# A minibinder against a SARP family regulator

The starting design is a 92-residue minibinder that rests mainly by its second helix against the target, a SARP family transcriptional regulator from Micromonosporaceae. All structures and outcomes here are model predictions, not experimental results.

Target sequence: MYEIQLFGPLEVRTRGVRLTGDDFGGVTPRNILALLALHGDLHRSELAELLWPGERAAGRETTVEGQVSLLRRQLDPTGDPGDSVITTCNGGYALVAERVRVDVARFDQLVAAAAKRQGGSALRPLTAAAHLAGRPLLEDVDHAAWAAEARERYRARLVTTLLDAGSHALAIGEPRRALDLADRALRLDPMTERGQAIATAAHAIAGDLVAELAA

Starting design: GIPALEAKVARLRARGNKSFREYEDAMAKEKRIAKKLDAVQKRVGDTDDPEYVAVKAEKDKQHKITYEKKQIYEKHAAEFLEALYELLRALR

In silico complex, binder last:
């Protein structure tokens, strides 16, 4: 089982060890792993274009093949190459789904699970999703368009998740919890009208509860 | 008092909204210039070509404007949030 962290620096936990930084064989194999974890399967040409946008150099796809071979070795130094967690399929590569757990995929699953629930039963998976996203996505990836795009996508999803959780917390009479959730959302997107409204409502309800108890 | 804090929050919200729109407009313009630069590069191929150099200079100039707008917005947003939480504390 491979546990892959994308919220924060790229990290893999497998067989009781933790792989970080240079453990993947360099920047390119690390970025390939992140791209496969984000997108699932990717064709060799898609990987090459994401890694080296606009370049027309011959042999880009052969370079990708070599970098994947290196990545496979780094992920499982003593294992059989034919039993790698990275499979070759349809001219590209994919992670073996039943052998990986990716935090962004878990985030998306938790958000989806909350969508048909209300109150406390919705709040639990939303809170878990927000906890997974405690650190910025791909914190260790330098300026790359694919990383910037992914960061913005998950930042927007996290803001929505926090505000949805805040609304549910208000609905079950937990205004302090709603305020904490809205505060996180406002620090990510200060001008969100929804975040301002939830923070205002949470403060009003919390103030009313204090006044009632003091009387 | 509370009316003074409410007035301050309203002013800072409006200022923050304006600077955010200005930042968004600058980002959109930079994106259009970046797309133009990509198209020129594909057509001429040579980054020493005068057309490429001219559009690259245009992009770099816009990037500085976008960055300045971003910094102004971030300052305005921080001041708005501080005022908002000051008001919310006072309403307790």
């Amino acid at each position: 089982m491979y546990e892959i962290q994308l919220f924060g620096p790229l990290e893999v936990r497998t067989r009781g060890v933790r792989l970080t930084g240079d453990d993947f064989g360099g920047v390119t194999p690390r970025n390939i792993l992140a791209l496969l974890a984000l997108h699932g399967d990717l064709h060799r040409s898609e990987l090459a274009e994401l890694l080296w946008p606009g370049e027309r150099a011959a042999g880009r796809e052969t370079t990708v093949e070599g970098q994947v071979s290196l990545l496979r070795r780094q992920l499982d130094p003593t294992g059989d190459p034919g039993d790698s967690v990275i499979t070759t399929c349809n001219g590209g590569y994919a992670l073996v789904a039943e052998r990986v757990r990716v935090d962004v995929a878990r985030f998306d699953q938790l958000v989806a699970a909350a969508a048909k629930r209300q109150g406390g039963s919705a709040l639990r998976p939303l809170t878990a999703a927000a906890h997974l996203a405690g650190r910025p996505l791909l914190e260790d990836v330098d300026h790359a368009a694919w990383a910037a795009e992914a960061r913005e996508r998950y930042r927007a999803r996290l803001v929505t998740t926090l505000l949805d959780a805040g609304s549910h917390a208000l609905a079950i009479g937990e205004p302090r919890r709603a305020l904490d959730l809205a505060d996180r959302a406002l620090r990510l997107d200060p001008m969100t009208e929804r975040g301002q409204a939830i923070a205002t409502a949470a403060h009003a309800i919390a103030g009313d509860l204090v006044a009632e108890l003091a009387a | 008092g509370i009316p003074a804090l409410e007035a301050k929050v309203a002013r800072l919200r409006a200022r923050g909204n304006k600077s955010f729109r200005e930042y968004e407009d600058a980002m959109a313009k930079e994106k259009r210039i970046a797309k133009k630069l990509d198209a020129v590069q594909k057509r001429v191929g040579d980054t020493d070509d005068p057309e490429y150099v001219a559009v690259k200079a245009e992009k770099d100039k816009q990037h500085k404007i976008t960055y300045e707008k971003k910094q102004i917005y971030e300052k305005h947003a921080a001041e708005f949030l501080e005022a908002l939480y000051e008001l919310l504390r006072a309403l307790r």

Along the binder's second helix, Tyr73, Ala77, Phe80 and Leu81 cover the target's Pro190 and Met191 loop and the nearby Leu186 and Gln196. Farther on, binder Tyr85 hydrogen-bonds to target Asp183, and binder Leu88 lies against a target helix. The binder's first helix contributes a hydrogen bond from Arg13 to target Gln196. Each round makes one replacement in the template, the best binder so far.

## Round 1: L88I

According to the structural model, L88I sharply decreases binding. Leu88 rests on the target's Ala199, Thr200 and His203, while the isoleucine variant cannot be placed reliably. Both side chains are hydrophobic, so branching next to the backbone probably spoils the fit or the helix. Leu88 stays.

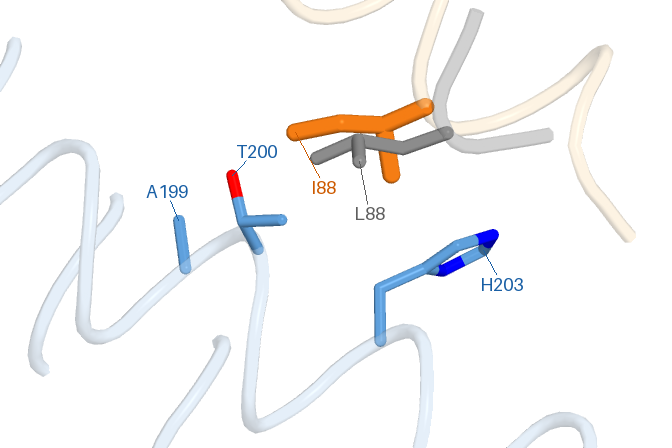
L88I beside target Ala199, Thr200 and His203, with the old side chain gray, the new one orange and target residues blue. Dashes in these pictures mark polar contacts in a single prediction; a bond that most other predictions lack is treated as absent in the text.

## Round 2: F80T

Adding F80T to the binder should make binding much weaker. The Phe80 ring lies against target Met191 and Gln196, and with threonine no dependable complex emerges. A small polar side chain probably leaves that surface uncovered. The template keeps Phe80.

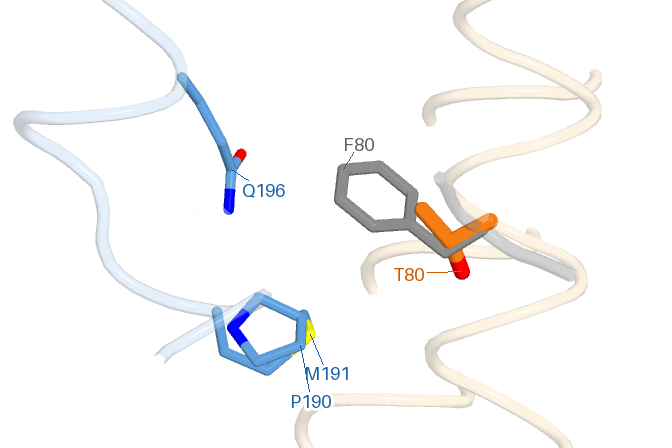
F80T laid onto the template's pose, with target Pro190, Met191 and Gln196.

## Round 3: A77V

For A77V, predicted binding is far down. Ala77 puts its methyl group against target Pro190, and the valine variant finds no convincing position. The helix may pass too close to the loop to admit anything larger. Alanine remains.

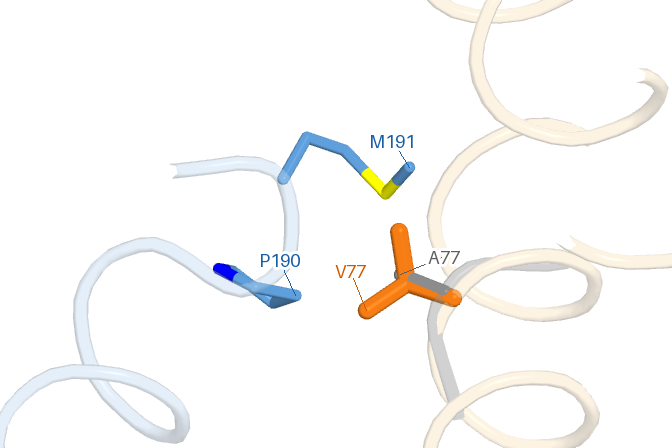
A77V overlaid on the template's pose, near target Pro190 and Met191.

## Round 4: R13Y

When introduced into this binder, R13Y is predicted to impair binding severely. Arg13 hydrogen-bonds to target Gln196, whereas tyrosine leaves the binder's placement uncertain. A rigid ring presumably cannot reproduce the flexible reach of arginine, which is retained.

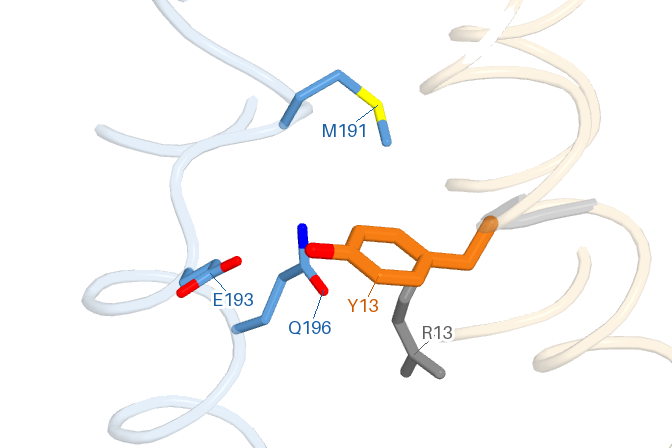
R13Y laid onto the template's pose, with target Met191, Glu193 and Gln196.

## Round 5: L88Q

The binder with L88Q should bind far less avidly than the template. Leucine's contacts with target Ala199, Thr200 and His203 give way to an unresolved binding mode. A polar amide likely suits this patch poorly. Together with L88I, this suggests that both shape and hydrophobicity matter, and leucine stays.

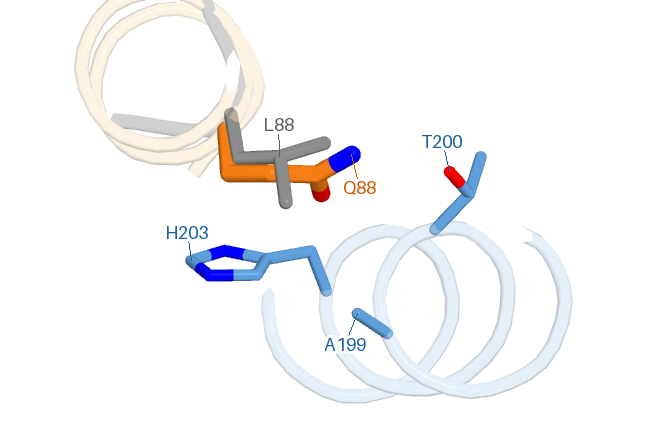
L88Q overlaid on the template's pose, facing target Ala199, Thr200 and His203.

## Round 6: M27K

According to the structural model, M27K increases binding. In this comparison, neither methionine nor lysine at this first-helix position keeps a consistent contact with the target, so the contacts do not explain the gain. M27K enters the template.

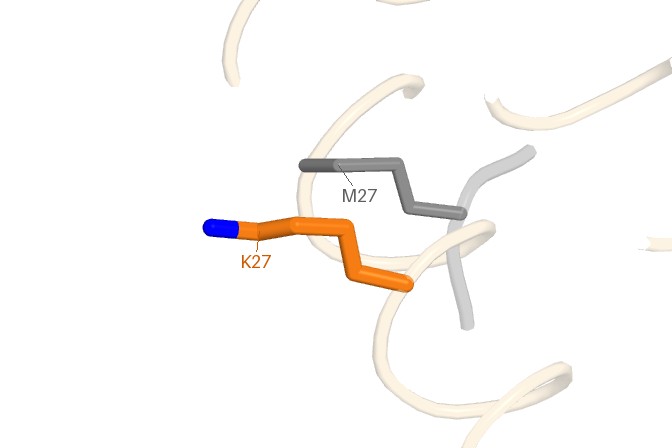
M27K, with no target residue close enough to be drawn.

## Round 7: F20K

Adding F20K should make binding tighter. Phe20, on the first helix, only grazes target Met191. Lysine settles against that methionine and forms a salt bridge with target Asp189. Its hydrocarbon stem and positive tip appear well matched to a loop that offers nonpolar surface beside an acid. F20K is carried forward.

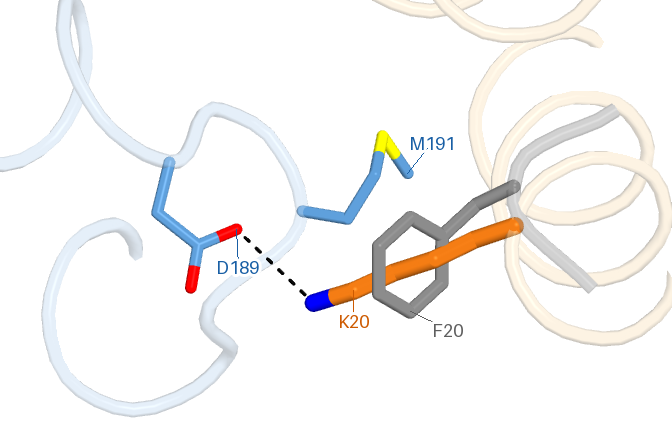
F20K with target Asp189 and Met191.

## Round 8: F80I

The prediction for F80I is that binding is steeply down. In the current template, Phe80 spans target Pro190, Met191 and Gln196, but the isoleucine variant has no well-defined bound position. Hydrophobicity alone seems insufficient without the broad, flat ring. Phe80 is kept.

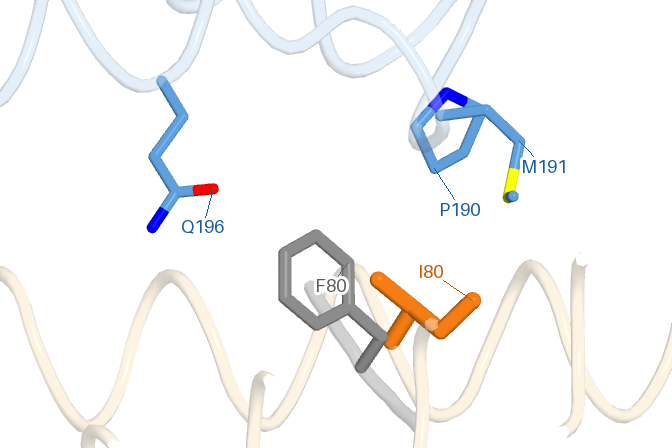
F80I beside target Pro190, Met191 and Gln196.

## Round 9: Y85T

When introduced into the template, Y85T is expected to impair binding. The hydrogen bond from Tyr85 to target Asp183 disappears, and threonine, probably too short to reach, makes no lasting contact. Binder Leu81 also trades its contact with target Pro190 for one with Arg187. Tyr85 remains.

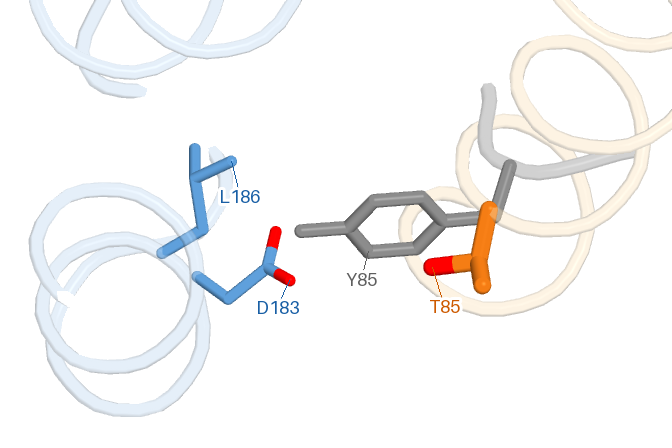
Y85T with target Asp183 and Leu186.

## Round 10: L84F

The binder with L84F should bind more avidly than the template. Leu84, on the second helix, only brushes target Leu186 and Gln196, while phenylalanine presses against Gln196 and Ala199. Binder Arg13 also gains contact with target Met191, and binder Leu81 with target Arg187. The larger ring plausibly fills a gap and seats its neighbours better. L84F joins the template.

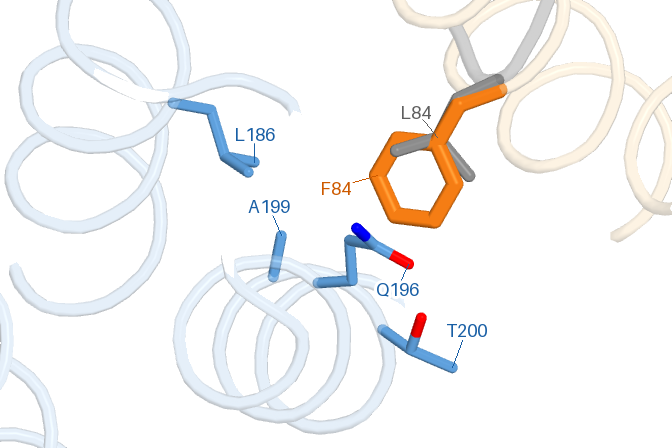
L84F among target Leu186, Gln196, Ala199 and Thr200.

## Round 11: F84V

According to the structural model, F84V greatly decreases binding. Without the ring against target Gln196 and Ala199, the binder no longer docks convincingly. Phenylalanine ranks above both leucine and the still shorter valine, which suggests that this position needs reach. Phe84 stays.

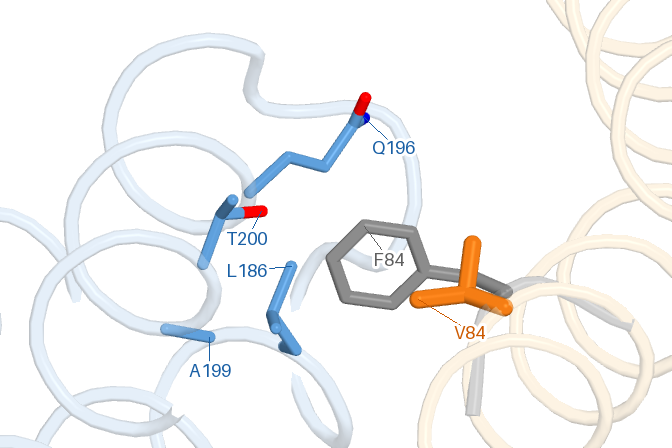
F84V laid onto the template's pose, with target Leu186, Gln196, Ala199 and Thr200.

## Round 12: D38H

Adding D38H should make little difference to binding. Asp38, on the first helix, sits near the similarly charged target Glu49. Histidine removes that pairing without forming a stable contact, and binder Ala77 picks up contact with target Met191. Any repulsion between the acids is apparently minor. The template keeps Asp38.

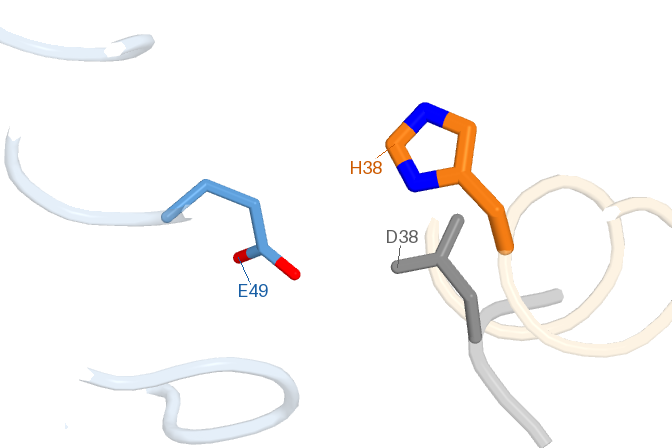
D38H near target Glu49.

## Round 13: A77W

For A77W, computed binding is sharply down. Tryptophan touches target Asp189 as well as Pro190, which alanine already meets, but binder Arg13 loses its contact with target Met191. As with valine, the likely trouble is bulk where the partners approach closely, so touching more of the target need not help. Ala77 is retained.

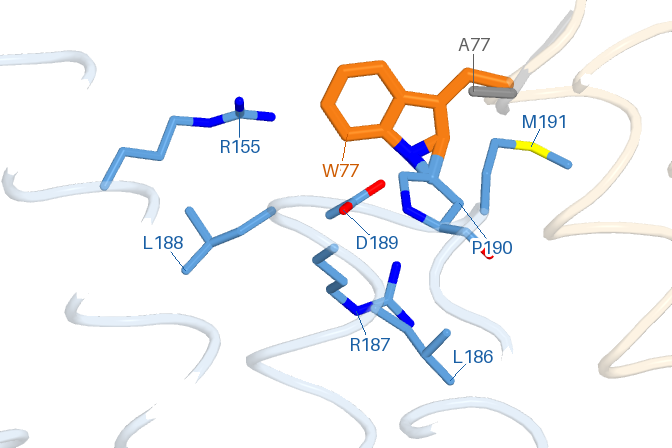
A77W with target Arg155 and the stretch from Leu186 to Met191.

## Round 14: F80K

When introduced into this binder, F80K is predicted to impair binding heavily. The ring covering target Pro190, Met191 and Gln196 is gone, and no trustworthy arrangement results. Lysine, like threonine and isoleucine, lacks the aromatic face that this site seems to need. The template is unchanged.

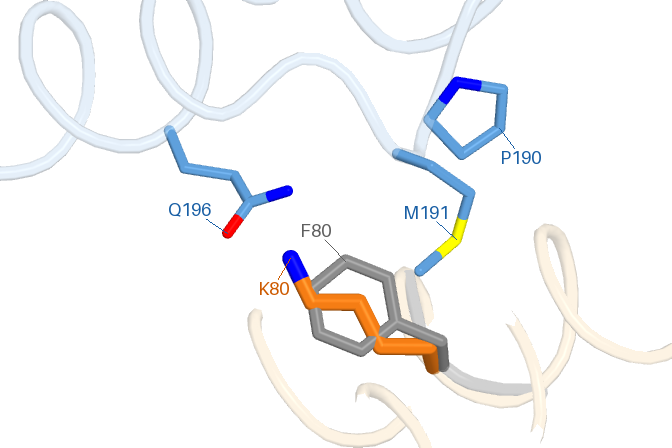
F80K overlaid on the template's pose, by target Pro190, Met191 and Gln196.

## Round 15: Q41H

The binder with Q41H should bind about as avidly as the template. Glutamine and histidine both lean from the first helix onto Gly54 in a target loop, so either seems adequate for that contact. Gln41 stays.

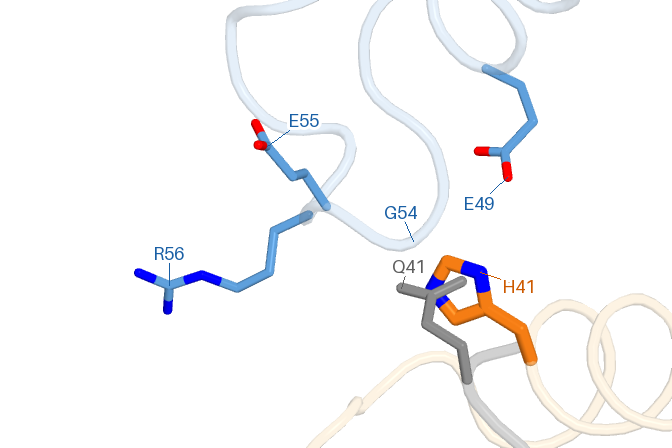
Q41H with target Glu49, Gly54, Glu55 and Arg56.

## F20K+M27K+L84F

The best design in the series carries F20K+M27K+L84F. It is predicted to bind far better than the starting design, with a confidently modelled interface.

Final design: GIPALEAKVARLRARGNKSKREYEDAKAKEKRIAKKLDAVQKRVGDTDDPEYVAVKAEKDKQHKITYEKKQIYEKHAAEFLEAFYELLRALR

In this complex, binder Lys27 forms a salt bridge with target Glu152. That pairing is not evident in round 6, so it is only a possible reason for the gain there. The backbone of binder Leu88 also hydrogen-bonds to target His203.

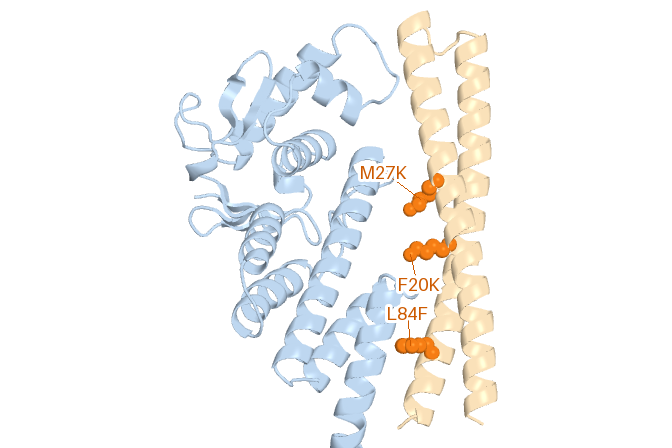
The whole final complex, with the target pale blue, the binder pale orange and side chains that differ from the start as orange spheres.

## What this target wants from a binder

The predictions favor a helix fitted closely to the target's Pro190 and Met191 loop and its flanking helices. On the binder, that means a small alanine at 77, aromatic rings at 80 and 84, leucine at 88, and a tyrosine at 85 that reaches target Asp183. From the first helix they favor long, positive side chains: Arg13 toward target Gln196, Lys20 toward target Asp189, and Lys27, possibly toward target Glu152.

Binder positions 38 and 41 accept histidine without predicted benefit. The changes to avoid are added bulk at 77, loss of the ring at 80, shorter side chains at 84 or 85, a polar or beta-branched residue at 88, and tyrosine in place of Arg13.